Target, a DUF86 domain-containing protein from Micrococcales: MTGAEALAARYGERAVQSLRDLVTHCETAARLVARGRQAYDADEMLFHAAKSIIARAGECVDRLDKAGTGLPGDHPELELRQLKDARNFVTHTYDRVDPSMVWDMLAIDLPRVATRVREILTRGDQA

Starting design, a 65-residue minibinder: QAEERRELYERARDLLEQGDADEEEIEELREEIEQTHSTFLYYVLFQLEEQLEERERRRRRRRRR

In silico complex, binder last:
Amino acid sequence: MTGAEALAARYGERAVQSLRDLVTHCETAARLVARGRQAYDADEMLFHAAKSIIARAGECVDRLDKAGTGLPGDHPELELRQLKDARNFVTHTYDRVDPSMVWDMLAIDLPRVATRVREILTRGDQA
Amino acid sequence: QAEERRELYERARDLLEQGDADEEEIEELREEIEQTHSTFLYYVLFQLEEQLEERERRRRRRRRR
């Protein structure tokens, strides 16, 4: 049984889809980061795109919380609560969020989250 | 380390949920968070600082009444 099958059995197919959507948004963030920091600094459209990516990633966590699965608390290694907190700050604080902190989230924190989510989706339960 | 980040996050969330962290507790947490290089933890710290400022604004208003 794959990790995704075990998670679906425990938390439901919608929870697995939310995790896959989260990985997709983290991959979009990786494509933005691959443009380079100089391009990011020079183009405010990339800064807005970065904030939008964070908002979409946070919505995936919202869906997990709304479903009442308990998944974010059961899997603290995924840092989903932290991601939701960061999303709330980025999207609801007035326009004072530091573009460098947004970049660091995309370049450092989101890849770490994606790696851990991919791991639980691909690792099967041990027989 | 991942365990250090988790422990710091849980401490910060506990303080945030209680809503009464003082300036000394927040500064101690800030010093520990700075060593992790995690931007996620700074966002919880900012929320704690906002709570403290809001409590101090409310206290000032009550004194003026």

The site had a charged region, including target E79, R81 and D85, beside a hydrophobic patch formed by L83, A86, F89, V90, M101 and M105. From binder helix 1, R5 and R13 formed salt bridges with target E79 and D85, respectively, and Y9 hydrogen-bonded to D85. Binder helix 3 laid F40, Y43 and F46 across the patch, and its first backbone groups hydrogen-bonded to target D109.

All structures and binding effects described here were computed rather than measured, and remain predictions however plausible. Each round applied substitutions to the best design so far, called the template.

## Round 1: V44N/F46M

V44N/F46M left predicted binding essentially unchanged, and the starting design remained the template. Binder V44 had only grazed target D85, whereas N44 hydrogen-bonded to the backbone of target Q82. Binder M46 still met target F89 but exchanged M101 for R96. These shifts brought no evident net benefit.

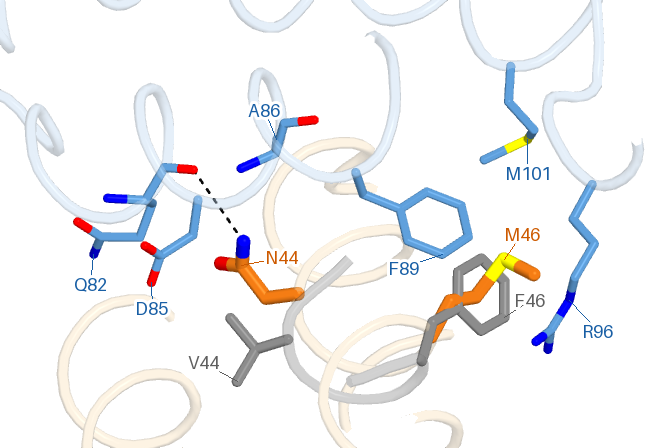
V44N/F46M near target Q82, F89, R96 and M101, with old side chains gray, new ones orange and target residues blue. Throughout, dashed lines are the polar contacts of just the one model drawn; some don't hold up in repeat predictions, and the text doesn't count them.

## Round 2: Y9F/S38E

Y9F/S38E ranked far lower and was discarded. The variant could not be placed reliably, so its contacts were unknown. Phenylalanine lacked the hydroxyl available to binder Y9 for bonding to target D85, and E38 introduced negative charge where serine had lain near target D109. Either could have been harmful.

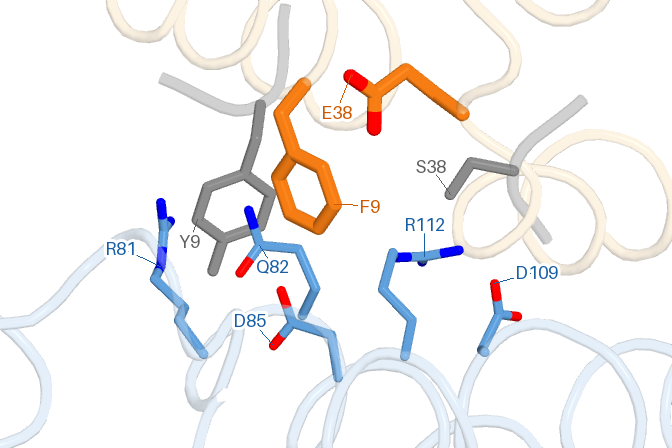
Y9F/S38E with target R81, Q82, D85, D109 and R112.

## Round 3: R13F/F40Y

With R13F/F40Y, predicted binding was much weaker, and the template was retained. No dependable binding arrangement emerged. Judging from the template, binder F13 forfeited the salt bridge to target D85, while Y40 may have brought a hydroxyl into poorly suited surroundings near target L83 and M105.

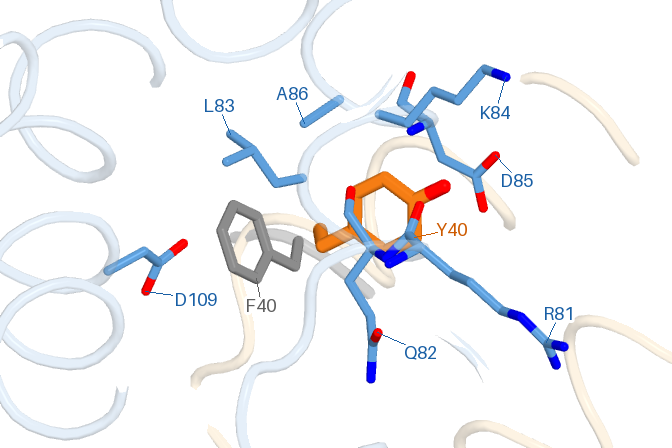
F40Y, overlaid on the earlier design's pose, beside target Q82, L83, A86 and D109.

## Round 4: Y43L/F46A

Y43L/F46A improved predicted binding and became the template. Binder L43 kept the tyrosine's contacts with target A86, F89 and M101, though not V90. Binder A46 lost M101 and only brushed F89. Elsewhere, binder T39 reached target M105, and binder Q47 reached F89. Removing aromatic bulk may have let helix 3 settle more comfortably on the patch.

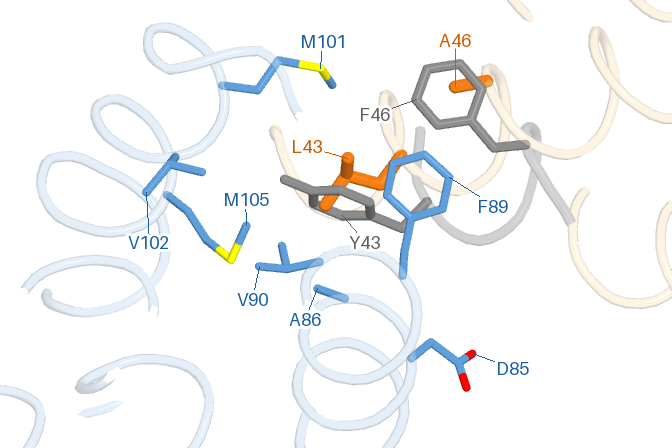
Y43L/F46A facing target A86, F89, V90 and M101.

## Round 5: F40M/Q47A

The F40M/Q47A variant was expected to be a stronger binder and was carried forward. Binder M40 preserved the phenylalanine's contacts except with target V113, and binder A47 still touched target F89. Binder Y42, L43 and A46 now rested against target M101, V90 and F89, respectively. A flexible methionine and a small alanine plausibly allowed their neighbours a closer fit.

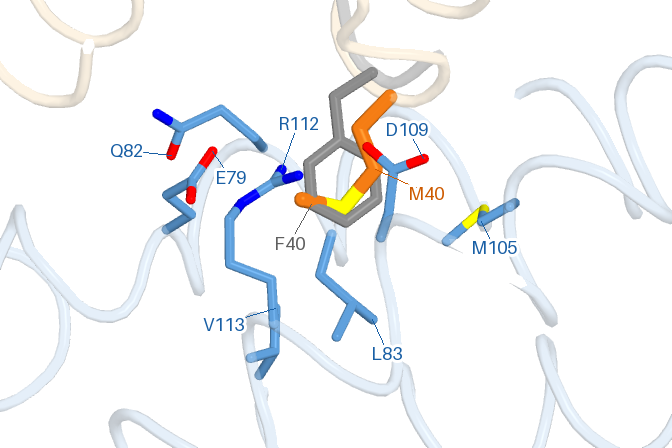
F40M among target Q82, L83, M105, D109 and V113.

## Round 6: A2D/S38Q

A2D/S38Q sharply reduced predicted binding and was rejected. Binder D2 turned a marginal contact with target R116 into a salt bridge, but Q38 lost the hydrogen bond that S38 made to target D109 in this template. Binder R5 also lost its packing against target R112, and binder T39 against target M101 and M105. The losses apparently outweighed the new charge pair.

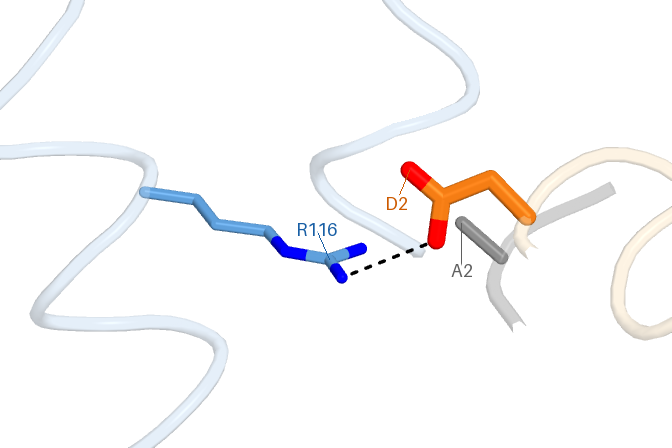
A2D beside target R116.

## Round 7: A2E/R13Y

Predicted binding was far weaker for A2E/R13Y, so neither substitution was kept. The variant's position on the target was uncertain. Binder A2 had made little contact, whereas R13 had formed a salt bridge with target D85 that tyrosine could not reproduce. This was a possible cause, although an effect of binder E2 could not be excluded.

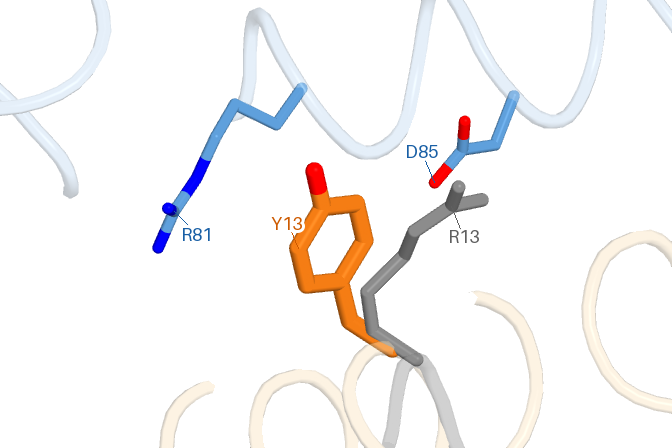
R13Y near target R81 and D85.

## Round 8: R5Q

The single substitution R5Q ranked lower, and arginine stayed. Binder R5 had paired with target E79 and lain against target R112, while Q5 made no persistent contact. Those interactions seemed to be worth more than any relief of repulsion from the nearby positive charges of target R112 and R116.

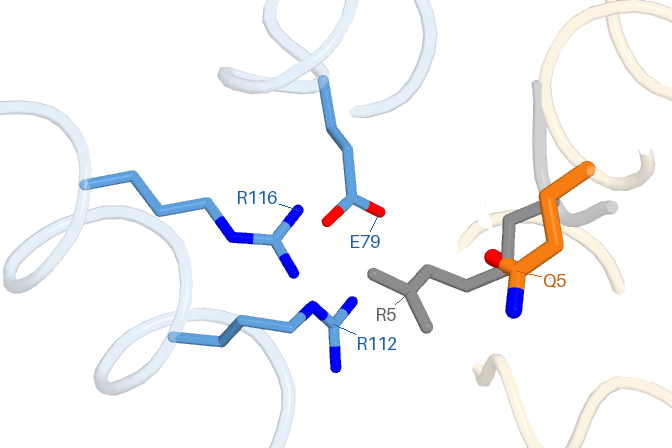
R5Q with target E79, R112 and R116.

## Round 9: E10Y/S38L

E10Y/S38L was expected to be a much weaker binder and was set aside. No trustworthy model of the complex resulted. In the template, binder E10 formed a salt bridge with target R81, and binder S38 hydrogen-bonded to target D109. Tyrosine lacked the charge and leucine the hydroxyl, so both losses may have contributed.

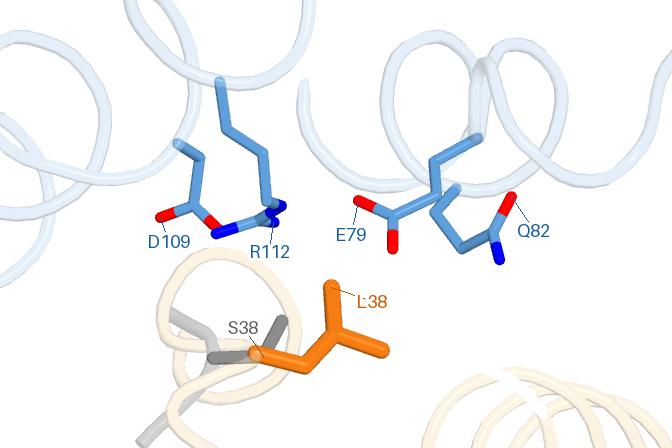
S38L near target E79, Q82, D109 and R112.

## Round 10: T39V/A46L

T39V/A46L ranked about level with the template and was not adopted. Binder V39 kept the backbone hydrogen bond to target D109 and contact with D104 and M105, but lost M101. Binder L46 reached target M101 as well as F89, while binder L43 lost M101. Hydrophobic contact appeared to be redistributed rather than improved.

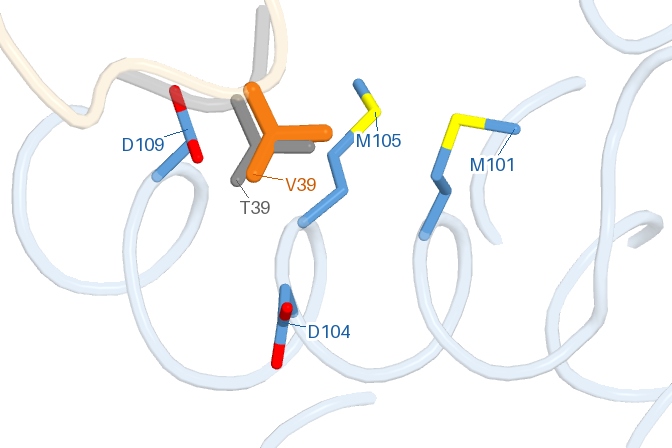
T39V beside target M101, D104, M105 and D109.

## Round 11: A47R/E54L

A47R/E54L reduced predicted binding, and the template stood. Binder R47 traded alanine's contact with target F89 for a salt bridge to D85. Binder R13 meanwhile lost its packing against D85 and lay near the like charge of target R81, suggesting that the binder's arginines competed for one aspartate. Binder position 54 had no lasting target contact before or after, so contacts could not explain any effect there.

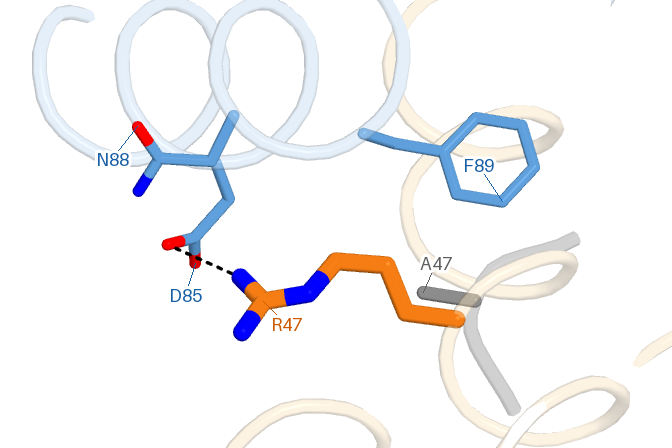
A47R with target D85, N88 and F89.

## Round 12: L43Y/A46L

Predicted binding was weaker with L43Y/A46L, which was dropped. Binder Y43 touched the same target residues as leucine, and L46 added target M101. However, binder S38 lost its hydrogen bond to target D109, and binder R13 and M40 lost packing against target D85 and A86, respectively. The combined bulk may have disturbed the wider fit. Since A46L had been tolerated alongside T39V, tyrosine was the likelier cause, though it was not tested alone.

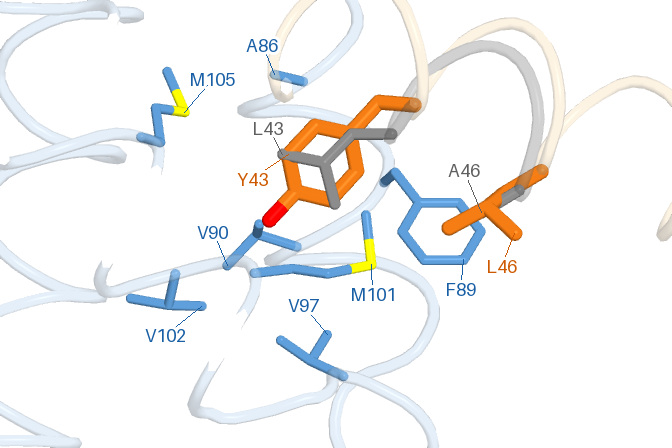
L43Y/A46L facing target A86, F89, V90 and M101.

## Round 13: R6N

R6N ranked higher and became the template. Binder R6 had simply leaned on target P76. Asparagine kept that contact and added hydrogen bonds to the P76 backbone and to target Q82. The short amide probably suited these nearby polar groups well enough to offset the packing lost between binder R13 and target D85, and between binder Y42 and target M101.

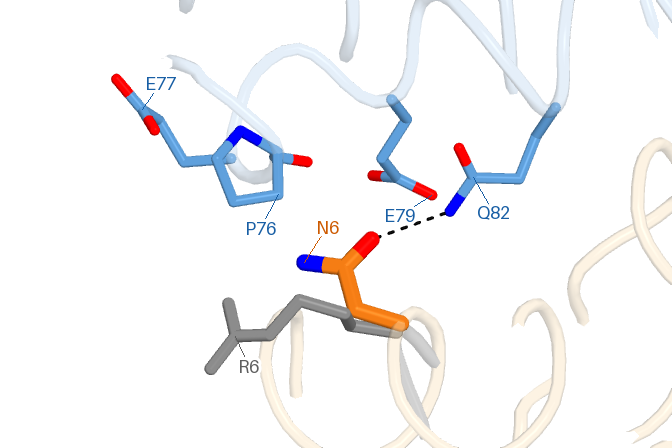
R6N beside target P76, E77, E79 and Q82.

## Round 14: Y9S/R13H

Y9S/R13H greatly reduced predicted binding and was not retained. Binder S9 still touched target R81 and Q82, and both new residues hydrogen-bonded to target D85. The salt bridge from binder position 13 was gone, however, as was that between binder R5 and target E79. Hydrogen bonds from shorter side chains seemed a poor replacement for these charge pairs, despite new contacts elsewhere.

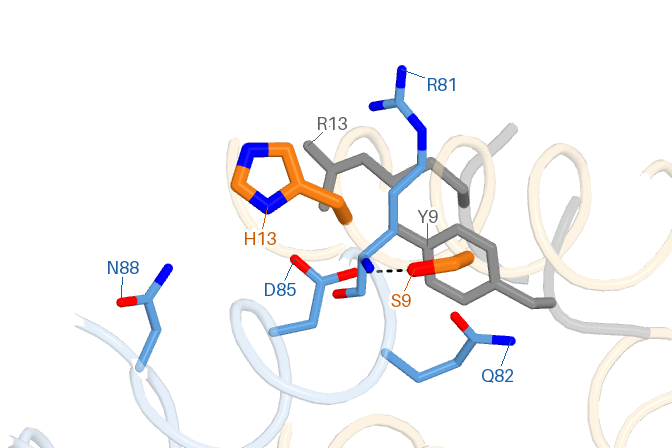
Y9S/R13H with target R81, Q82, D85 and N88.

## Round 15: A2V/T39G

Predicted binding was stronger with A2V/T39G, and both substitutions entered the template. Binder V2 lay against target E77 and E79, where alanine had made no stable contact. Binder G39 gave up threonine's contacts with target M101, D104 and M105 but kept the backbone hydrogen bond to D109. Binder Y42 and A46 gained M101, and L43 gained M105. Glycine may have let helix 3 approach more closely, although its contribution could not be separated from the valine's.

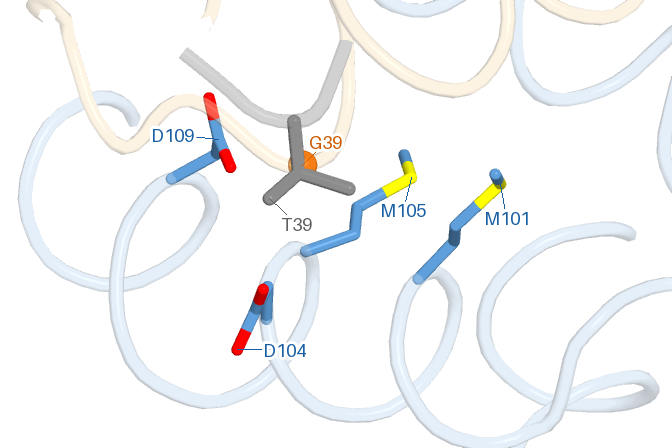
T39G near target M101, D104, M105 and D109.

## Round 16: N6Y/G39S

N6Y/G39S was expected to be a weaker binder and was rejected. Binder Y6 still touched target P76 but lacked asparagine's hydrogen bonds. Binder S39 bonded to the backbone of target M101 and met D104 and M105, yet the contacts just gained by binder Y42, L43 and A46 disappeared. This was consistent with a preference for an amide at position 6, for no side chain at 39, or both.

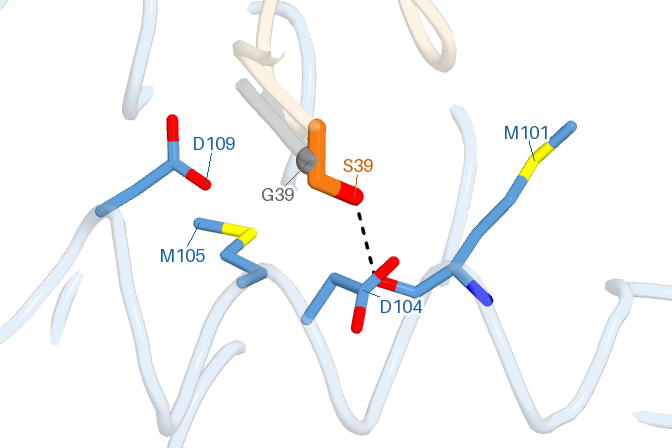
G39S with target M101, D104, M105 and D109.

## Round 17: R5Y/L41I

R5Y/L41I ranked far lower, leaving the template in place. Binder Y5 rested on target E79 and Q82 without arginine's salt bridge, and binder I41 lost leucine's faint contact with Q82. Binder V2, L43 and E50 also parted from target E79, M105 and F89, respectively. As with R5Q, the missing charge pair was a plausible contributor.

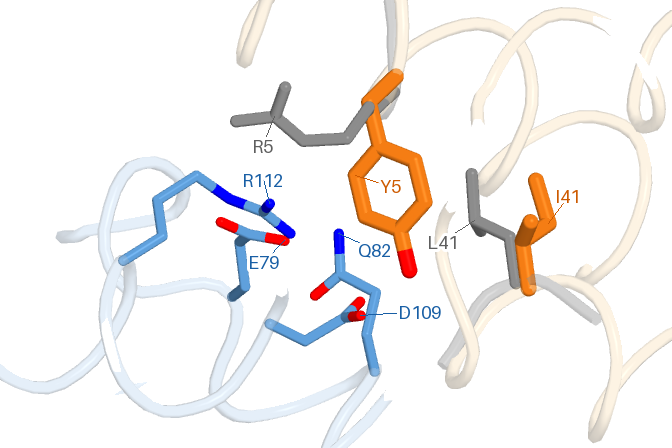
R5Y/L41I near target E79, Q82, D109 and R112.

## Final design and preferences of the site

Best design overall: QVEERNELYERARDLLEQGDADEEEIEELREEIEQTHSGMLYLVLAALEEQLEERERRRRRRRRR

This design carried A2V/R6N/T39G/F40M/Y43L/F46A/Q47A. Its predicted binding was much stronger than that of the starting design, and its interface was modelled with confidence.

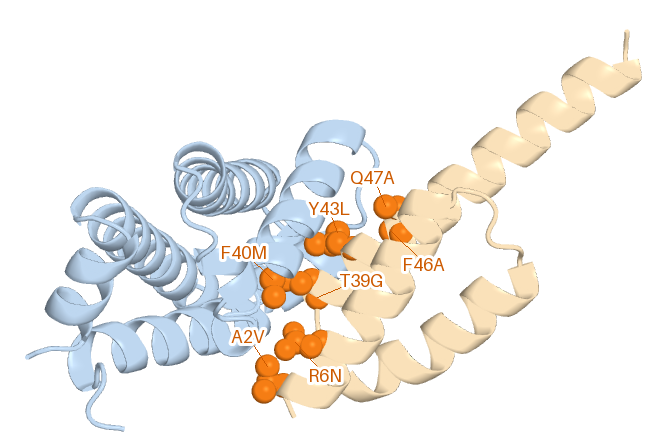
The whole final complex, with the target pale blue, the binder pale orange and side chains that differ from the start as orange spheres.

On binder helix 1, the predictions favored matched charges and well-placed polar groups: R5 against target E79, E10 against target R81, and R13 and Y9 against target D85. Asparagine at binder position 6 suited target P76 and Q82, and a small hydrophobic valine at position 2 accompanied an improvement. Only positions 5 and 6 were tested singly, so the other preferences were inferred from paired substitutions.

Around the start of binder helix 3, the predictions favored small residues, serine at 38 and glycine at 39, with S38 and the backbone of 39 and 40 hydrogen-bonding to target D109. The hydrophobic patch was best served by methionine at binder position 40 and leucine at 43, with alanines at 46 and 47 over target F89.

The predictions disfavored variants that removed the helix 1 salt bridges, replaced Y9, enlarged S38, put an acid at position 2 or restored bulk at 43 and 46 together. New salt bridges from binder positions 2 and 47 did not rescue variants that lost established contacts.